An arginine on one of the target's strands lay at the edge of this site, a positive charge beside a largely nonpolar patch of sheet. The target was a Cupin 2 conserved barrel domain protein from Opitutaceae, and the binder was a minibinder of 81 residues. All structures and outcomes described here came from computation, and none from experiment.

Target sequence: MSQNTLIAADAAATLDLAEAGAPAPASIVSRALLLTPEARVTLFHFAAGQELTSHTNRRRAVIQILSGNCDFFFNDAWHRLGAGTFLHLPPNHPHAVRAPEPFSMLLTLCSEPAATLSQP

Starting binder sequence: MSREEKNKMYDFIEEYASNTDLALNGLTREEFVDKAVIKKYFSKKKNSIFFDVYVDGKLILVIQQYVYNGRIGHIFYLYAR

Computed backbone of the complex, before any changes:
Amino acid sequence: MSQNTLIAADAAATLDLAEAGAPAPASIVSRALLLTPEARVTLFHFAAGQELTSHTNRRRAVIQILSGNCDFFFNDAWHRLGAGTFLHLPPNHPHAVRAPEPFSMLLTLCSEPAATLSQP
Amino acid sequence: MSREEKNKMYDFIEEYASNTDLALNGLTREEFVDKAVIKKYFSKKKNSIFFDVYVDGKLILVIQQYVYNGRIGHIFYLYAR
Repeated sequence: MSQNTLIAADAAATLDLAEAGAPAPASIVSRALLLTPEARVTLFHFAAGQELTSHTNRRRAVIQILSGNCDFFFNDAWHRLGAGTFLHLPPNHPHAVRAPEPFSMLLTLCSEPAATLSQP
Repeated sequence: MSREEKNKMYDFIEEYASNTDLALNGLTREEFVDKAVIKKYFSKKKNSIFFDVYVDGKLILVIQQYVYNGRIGHIFYLYAR
């Protein structure tokens, strides 16, 4: 099942993100780097002019802007984010993103841990 | 591509795309199975198998599969937003 990612779920490994993919014209390019029950890590490259309209995700998201600049909508406002920016989105938080210029980001989606019932 | 093969492709997209709705431009499984026309080919230059997914004559998704260090990698190219 996890054989279709660049990093195996049961192995410690490194990957040079600069070599993990390249942007493509007029598209959003994504690559699954790691898929585990606990986390999904995807590398995105946006061509200039691309956008993802407002949506939510059930999973908690951590976003790191790796290169370029984007406009990111959250908390009812647009924010210009550049390389080095860390963004956290709690589950079900509305957001949108657009690329006024080419940019790349790393998206980590966290699963909710298995429910551990509180003991009385 | 048969209905069975399209269903397997939908399963693959659900498993490996970060968001199925974004990858398939909002299509449901039944719409995908009924409407999608897939062109599969090998690119020697990229050493990769490509699946070009068309719906209503429009390219909406390309999946590239390749081998890297004995592992299968894949790249999704999202179109028609």

In the starting model, the binder's fourth strand paired with a target strand, with backbone hydrogen bonds from binder Phe76 and Leu78 to target Ser30 and Ile28. Binder Tyr16, Tyr66, Tyr68, Arg71, Ile72 and His74 gathered around the target's N-terminal loop. The arginine, target Arg40, bonded to the backbone of binder Glu15, while binder Ser18 rested on target Thr42 and Phe44. Each step made a change to the parent sequence, meaning the best design up to that point.

Due to Y66F, the predicted interaction was neither reinforced nor undermined. Tyr66, on the binder's third strand, had leaned on target Leu6 and made a hydrogen bond to target Arg31. Phenylalanine kept the Leu6 contact but had no hydroxyl for the bond, which suggested that the bond contributed little.

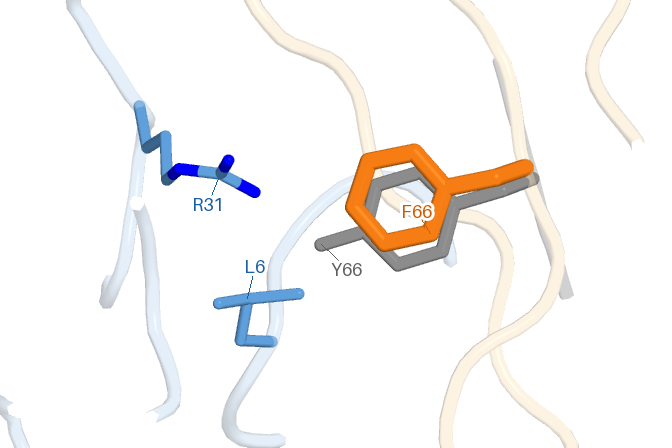
Y66F beside target Leu6 and Arg31, with the old side chain in gray, the new one in orange and target residues in blue. In every panel, a dashed line is a polar contact in that particular model; some don't hold up in repeat predictions, and the text doesn't count them.

With F76Q in place, predicted binding stayed level. Glutamine on the binder's fourth strand made the same main-chain hydrogen bond to target Ser30 that phenylalanine had made. Strands pair through their backbones, which probably explained why a polar side chain could stand in for the ring.

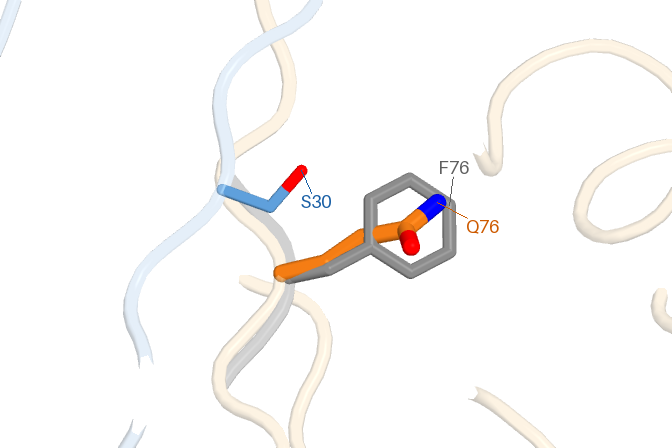
F76Q with target Ser30.

Swapping in N19L left the design binding much like the parent sequence in the prediction. Asn19, in a binder loop, had only grazed target His55, whereas leucine settled against target Phe44 and Leu52. Binder Phe12 also reached target Asn4, and binder Ser18 gained a hydrogen bond to target Thr42 while losing touch with Phe44. The added nonpolar contact brought no net benefit.

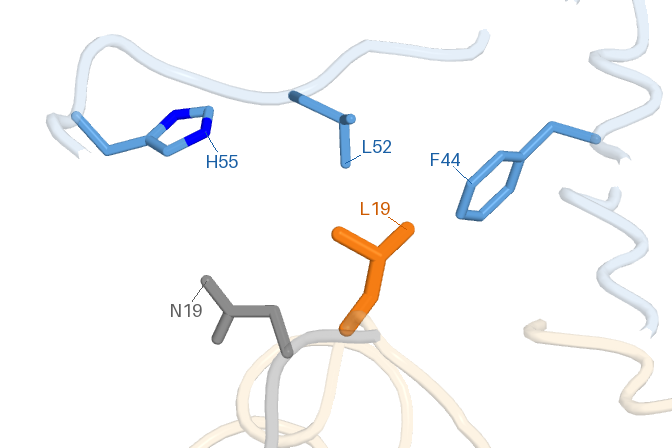
N19L near target Phe44, Leu52 and His55.

In the H74D variant, predicted recognition of the target was far poorer. His74, on the binder's fourth strand, had lain against target Asn4. The variant could not be placed reliably on the target, so its contacts were unknown. Aspartate is short, charged and poorly suited to strands, any of which might have mattered.

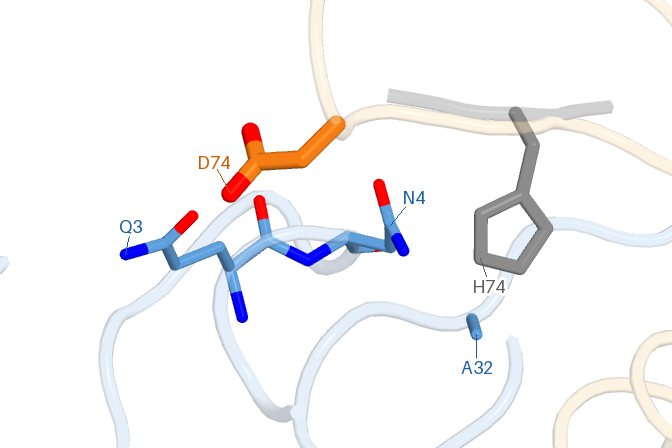
H74D laid onto the earlier design's pose, with target Gln3, Asn4 and Ala32.

E15L left the modelled interaction undisturbed. Position 15, in the binder's first helix, bonded to target Arg40 through its backbone, and leucine preserved that bond while adding contact with target Leu35. The glutamate's negative charge was apparently dispensable, even this close to an arginine.

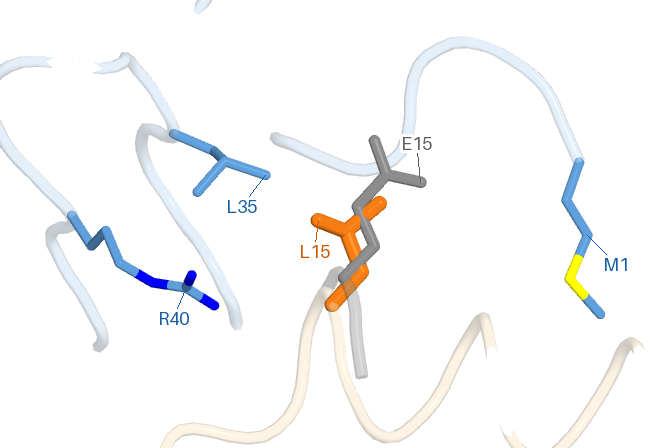
E15L with target Met1, Leu35 and Arg40.

With E15D in place, computed binding held steady. The shorter acid lost the backbone bond to target Arg40 and only brushed that residue and target Leu35. Together with the leucine result, this suggested that binder position 15 was tolerant in the starting design.

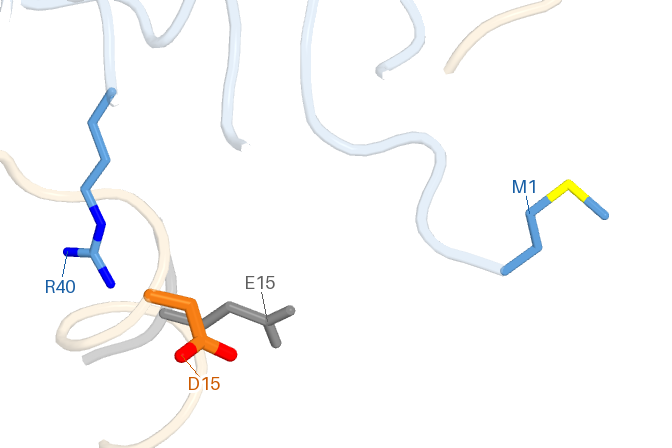
E15D with target Met1 and Arg40.

With R81Y swapped in, the binder was expected to bind about as well as the parent sequence. Its C-terminal Arg81 had skimmed target Glu51 and Thr53, and tyrosine found no lasting partner. A hydrogen bond appeared between binder His74 and target Asn4 without any evident advantage.

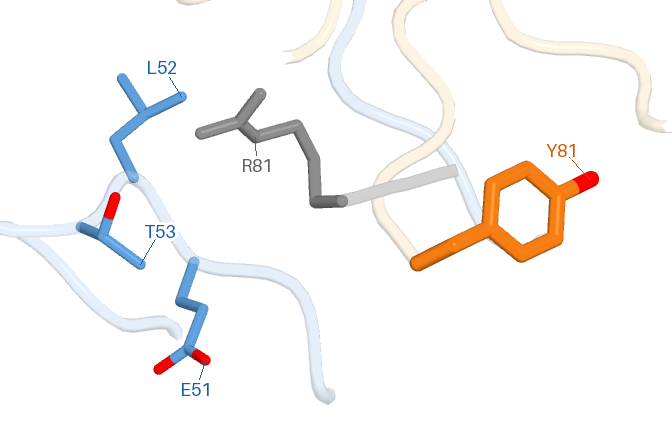
R81Y near target Glu51, Leu52 and Thr53.

In the H74E variant, modelled recognition of the target was much poorer. As with aspartate, replacing the binder histidine that had rested on target Asn4 left no trustworthy binding pose. Glutamate is longer and more comfortable in a strand, so the shared cause was more likely the negative charge or the loss of the histidine ring.

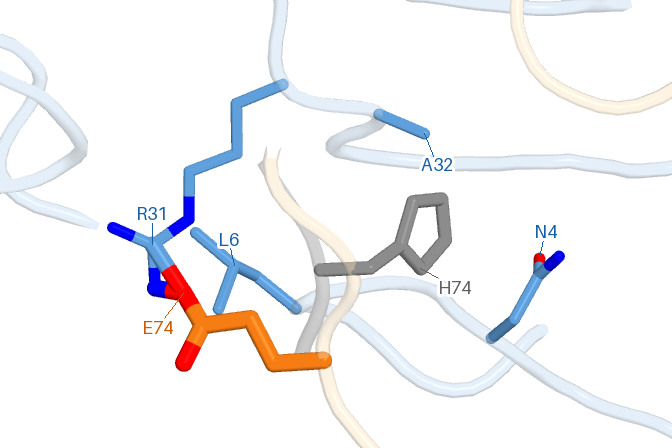
H74E with target Asn4, Leu6, Arg31 and Ala32.

Due to G73W, the predicted interaction was undermined. Gly73, on the binder's fourth strand, had scarcely reached target Leu6, and tryptophan pressed against both Asn4 and Leu6 of the target. However, binder Tyr16 lost its packing against target Asn4 and Thr5, and binder Tyr66 came away from Leu6. The large ring seemed to have won its contacts by crowding out its neighbours.

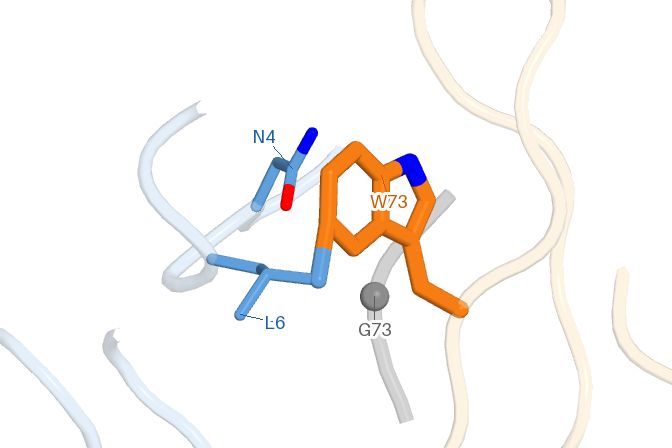
G73W beside target Asn4 and Leu6.

With S18E in place, binding was computed to stay level. Serine in this binder loop had touched target Thr42 and Phe44, and the longer glutamate lay against target Phe44 and Leu107. Any benefit from its reach may have been offset by placing a charge near nonpolar side chains. The starting design remained the parent sequence.

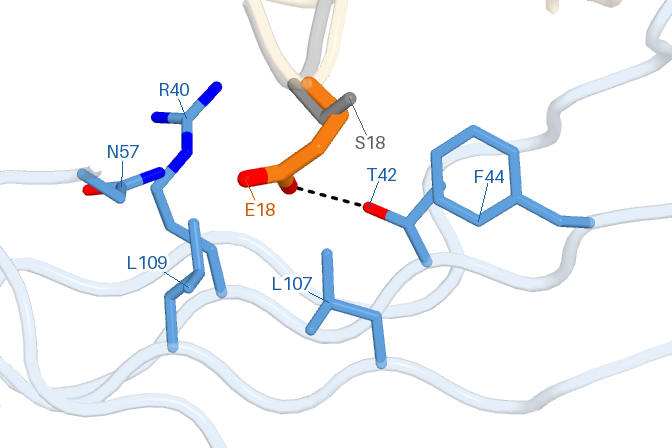
S18E among target Arg40, Thr42, Phe44, Asn57, Leu107 and Leu109.

Swapping in F76L gave a far stronger predicted binder, which became the parent sequence. Leucine kept the main-chain bond to target Ser30, and the differences lay elsewhere. Binder Tyr16 left target Thr5 to lie against target Ala32 and hydrogen-bond to its backbone, while binder Ser18 and Tyr66 lost their packing against target Thr42 and Leu6, respectively. Since glutamine had made no difference, removing the ring was not enough. A smaller side chain that was still nonpolar may have let the binder seat differently, although the contacts of position 76 itself did not explain the gain.

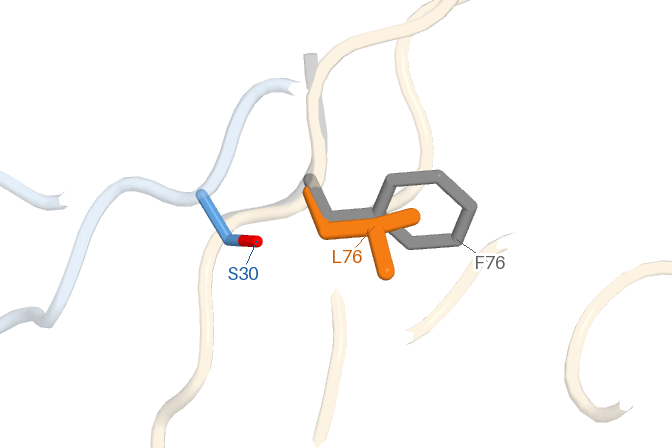
F76L with target Ser30.

In the R71K variant, predicted recognition of the target was better, and the change joined F76L in the parent sequence. After F76L, Arg71 on the binder's fourth strand had only glancing contact with target Leu6 and Ala8, and lysine was similarly light on target Asn4. Nearby, binder Tyr68 gained contact with target Gln3 and the backbone of binder Ile72 bonded to Asn4, while binder Tyr66 lost its bond to target Arg31. The slimmer lysine may have helped its neighbours fit the target's N-terminal loop.

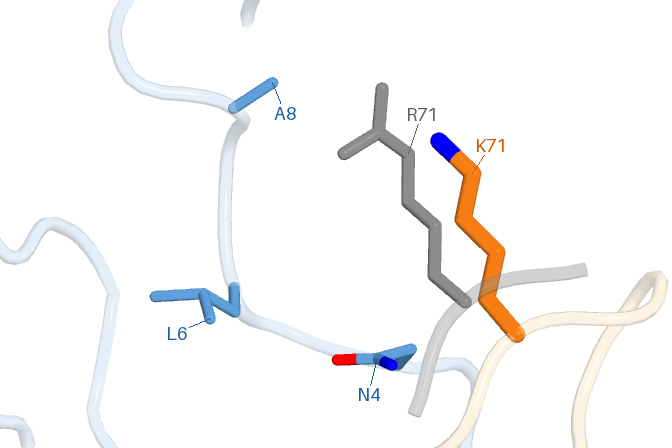
R71K near target Asn4, Leu6 and Ala8.

Due to S18E, now made in the new parent sequence, the modelled interaction was severely undermined. Binder Ser18 had simply rested on target Thr42. Glutamate hydrogen-bonded to target Ser30 and Thr42, lay against Thr42, Phe44, Leu107 and Leu109, and bonded through its backbone to target Asn57. The backbones of binder Tyr16 and Lys46 also gained bonds to target Arg40 and Gln3, respectively. Against this, binder Ala17 lost its backbone bond to Arg40, and the Tyr68 and Ile72 contacts that had arrived with R71K disappeared. Partly burying a charge probably cost more in this arrangement than in the starting one, where the same change had been harmless.

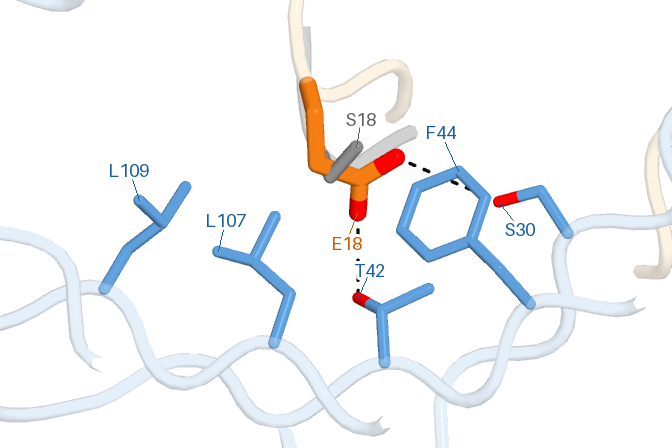
S18E among target Ser30, Thr42, Phe44, Leu107 and Leu109.

With V55I in place, predicted binding fell. Neither valine nor isoleucine at this position on the binder's second strand kept any regular contact with the target. Binder Tyr66 regained its hold on target Arg31, but binder Ile72 lost its backbone bond to target Asn4. The effect was presumably indirect, perhaps through the extra methyl group altering the binder's own packing.

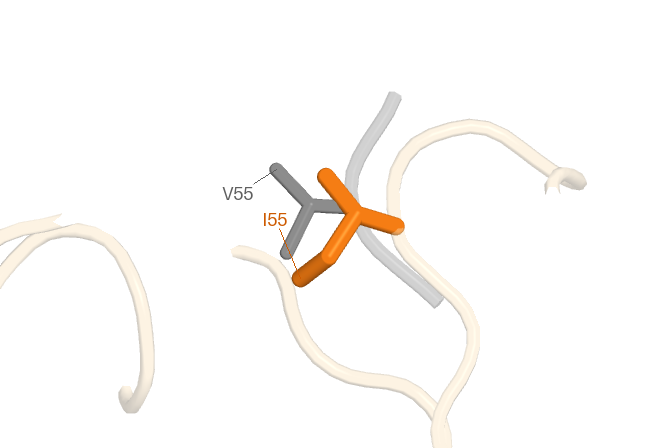
V55I, with no target residue close enough to be drawn.

Swapping in E14R produced what was predicted to be a much weaker binder. Glu14, in the binder's first helix, had been at the fringe of target Arg40, and arginine made no stable target contact. Binder Tyr16 and Leu78 picked up contacts with target Leu35 and Ile28, but the backbone bonds from binder Ala17 to Arg40 and from binder Ile72 to target Asn4 were lost, as was the contact of binder Leu22 with target His55. Repulsion between the new arginine and Arg40 was a plausible cause.

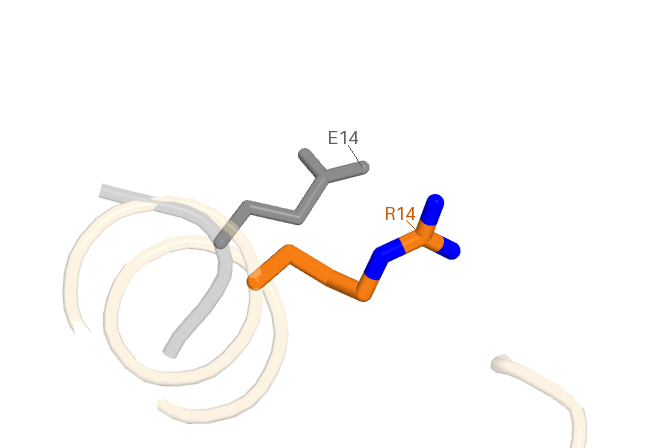
E14R, with no target residue near enough to appear.

In the A17D variant, computed recognition of the target was far poorer. The backbone of Ala17, in the loop after the binder's first helix, had bonded to target Arg40. Aspartate formed no persistent contact, and the binder shifted on the target. Binder Tyr16 engaged target Ser30 and binder Tyr68 met target Thr5, while binder Leu22, Ile72 and Tyr79 lost their respective contacts with target His55, Asn4 and Ala26. The loop apparently could not hold its place with a larger, charged residue here.

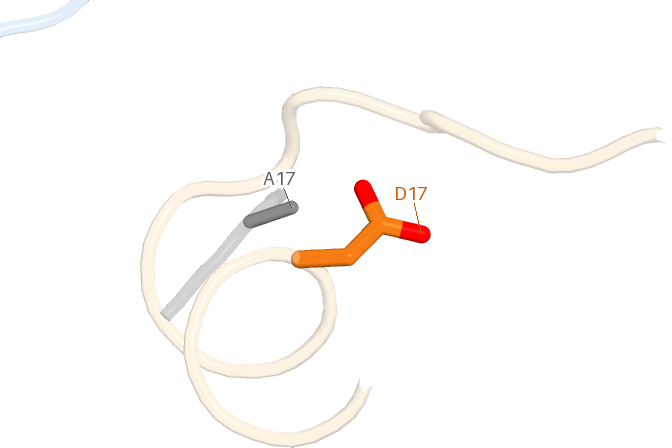
A17D with the old binder laid onto the new pose and no target residue close enough to be drawn.

Due to Y16F, the predicted interaction was greatly weakened. Tyr16, in the binder's first helix, had lain against target Ala32 and hydrogen-bonded to its backbone. Phenylalanine did neither and rested on target Leu35 instead, while binder Tyr68 and Tyr79 lost their packing against target Asn4 and Ala26. The two side chains differ only by a hydroxyl, so that group probably anchored the ring. Its removal had mattered little at binder position 66 in the starting design.

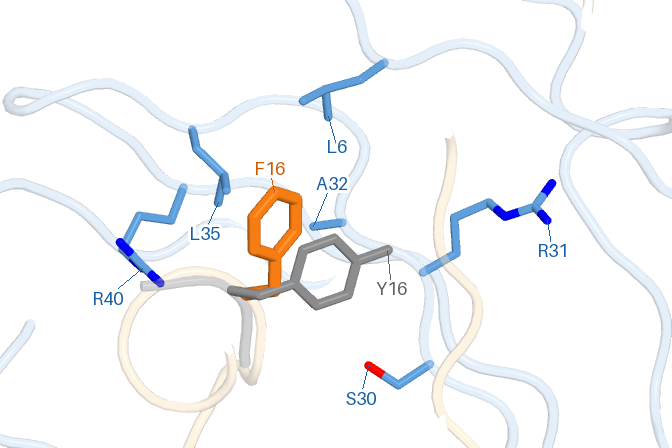
Y16F with target Leu6, Ser30, Arg31, Ala32, Leu35 and Arg40.

With S18D in place, modelled binding fell steeply. Where binder Ser18 had just rested on target Thr42, aspartate formed a salt bridge with target Arg40, a hydrogen bond to Thr42 and a backbone bond to target Asn57, and it touched target Leu107 and Leu109. Binder Tyr16 gained contacts with target Leu35 and Arg40. Yet binder Tyr68 again left target Gln3, and binder Ile72 lost its bond to target Asn4. As with glutamate in this parent sequence, the new bonds seemed not to repay a charge beside the leucines and a looser hold on the N-terminal loop.

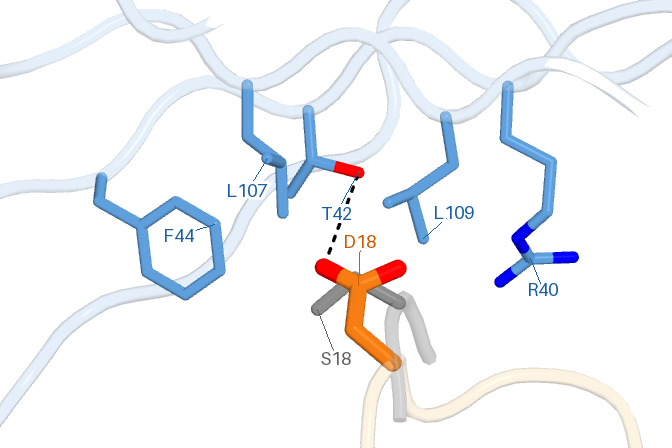
S18D among target Arg40, Thr42, Phe44, Leu107 and Leu109.

The best design overall was F76L/R71K, which had a confidently modelled interface and was predicted to bind far better than the starting design.

Its sequence was: MSREEKNKMYDFIEEYASNTDLALNGLTREEFVDKAVIKKYFSKKKNSIFFDVYVDGKLILVIQQYVYNGKIGHILYLYAR

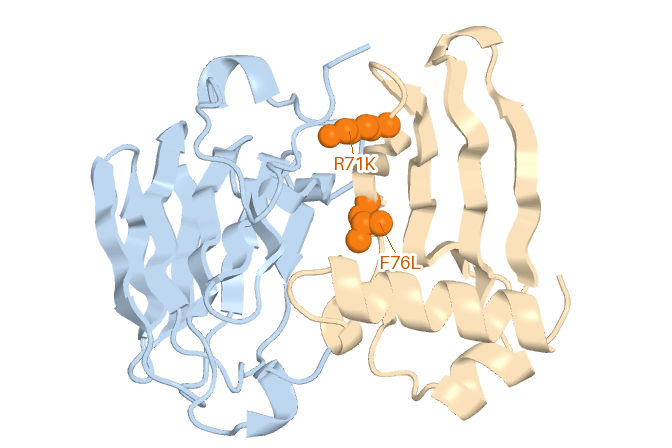
The whole final complex, with the target in pale blue, the binder in pale orange and the side chains that differ from the start as orange spheres.

The predictions favored a binder that paired a strand with target Ile28 and Ser30 through the backbones of its positions 78 and 76. Around this pairing, binder Ile75 lay against target Arg31, Tyr77 against target Ala24 and Val29, and Tyr79 against target Ala26 and Ser27. Leucine was preferred to phenylalanine or glutamine at binder position 76. The target's N-terminal Gln3 and Asn4 were held by binder Tyr66, Tyr68 and the backbone of Ile72, with lysine preferred to arginine at position 71, glycine to tryptophan at 73, and histidine to either acid at 74.

Around the binder's helices, the predictions favored tyrosine at 16, with its hydroxyl available to the backbone of target Ala32, and small, uncharged residues at 17 and 18. Target Arg40 was met by the backbones of binder Glu15 and Ala17, and binder Leu22 covered target Leu52 and His55. In the best design, the changes to avoid were aspartate at 17, either acid at 18, arginine at 14, phenylalanine at 16 and, less severely, isoleucine at 55. Extra contacts, even a salt bridge to Arg40, brought no predicted gain when they came with the loss of the binder's backbone bond to target Asn4.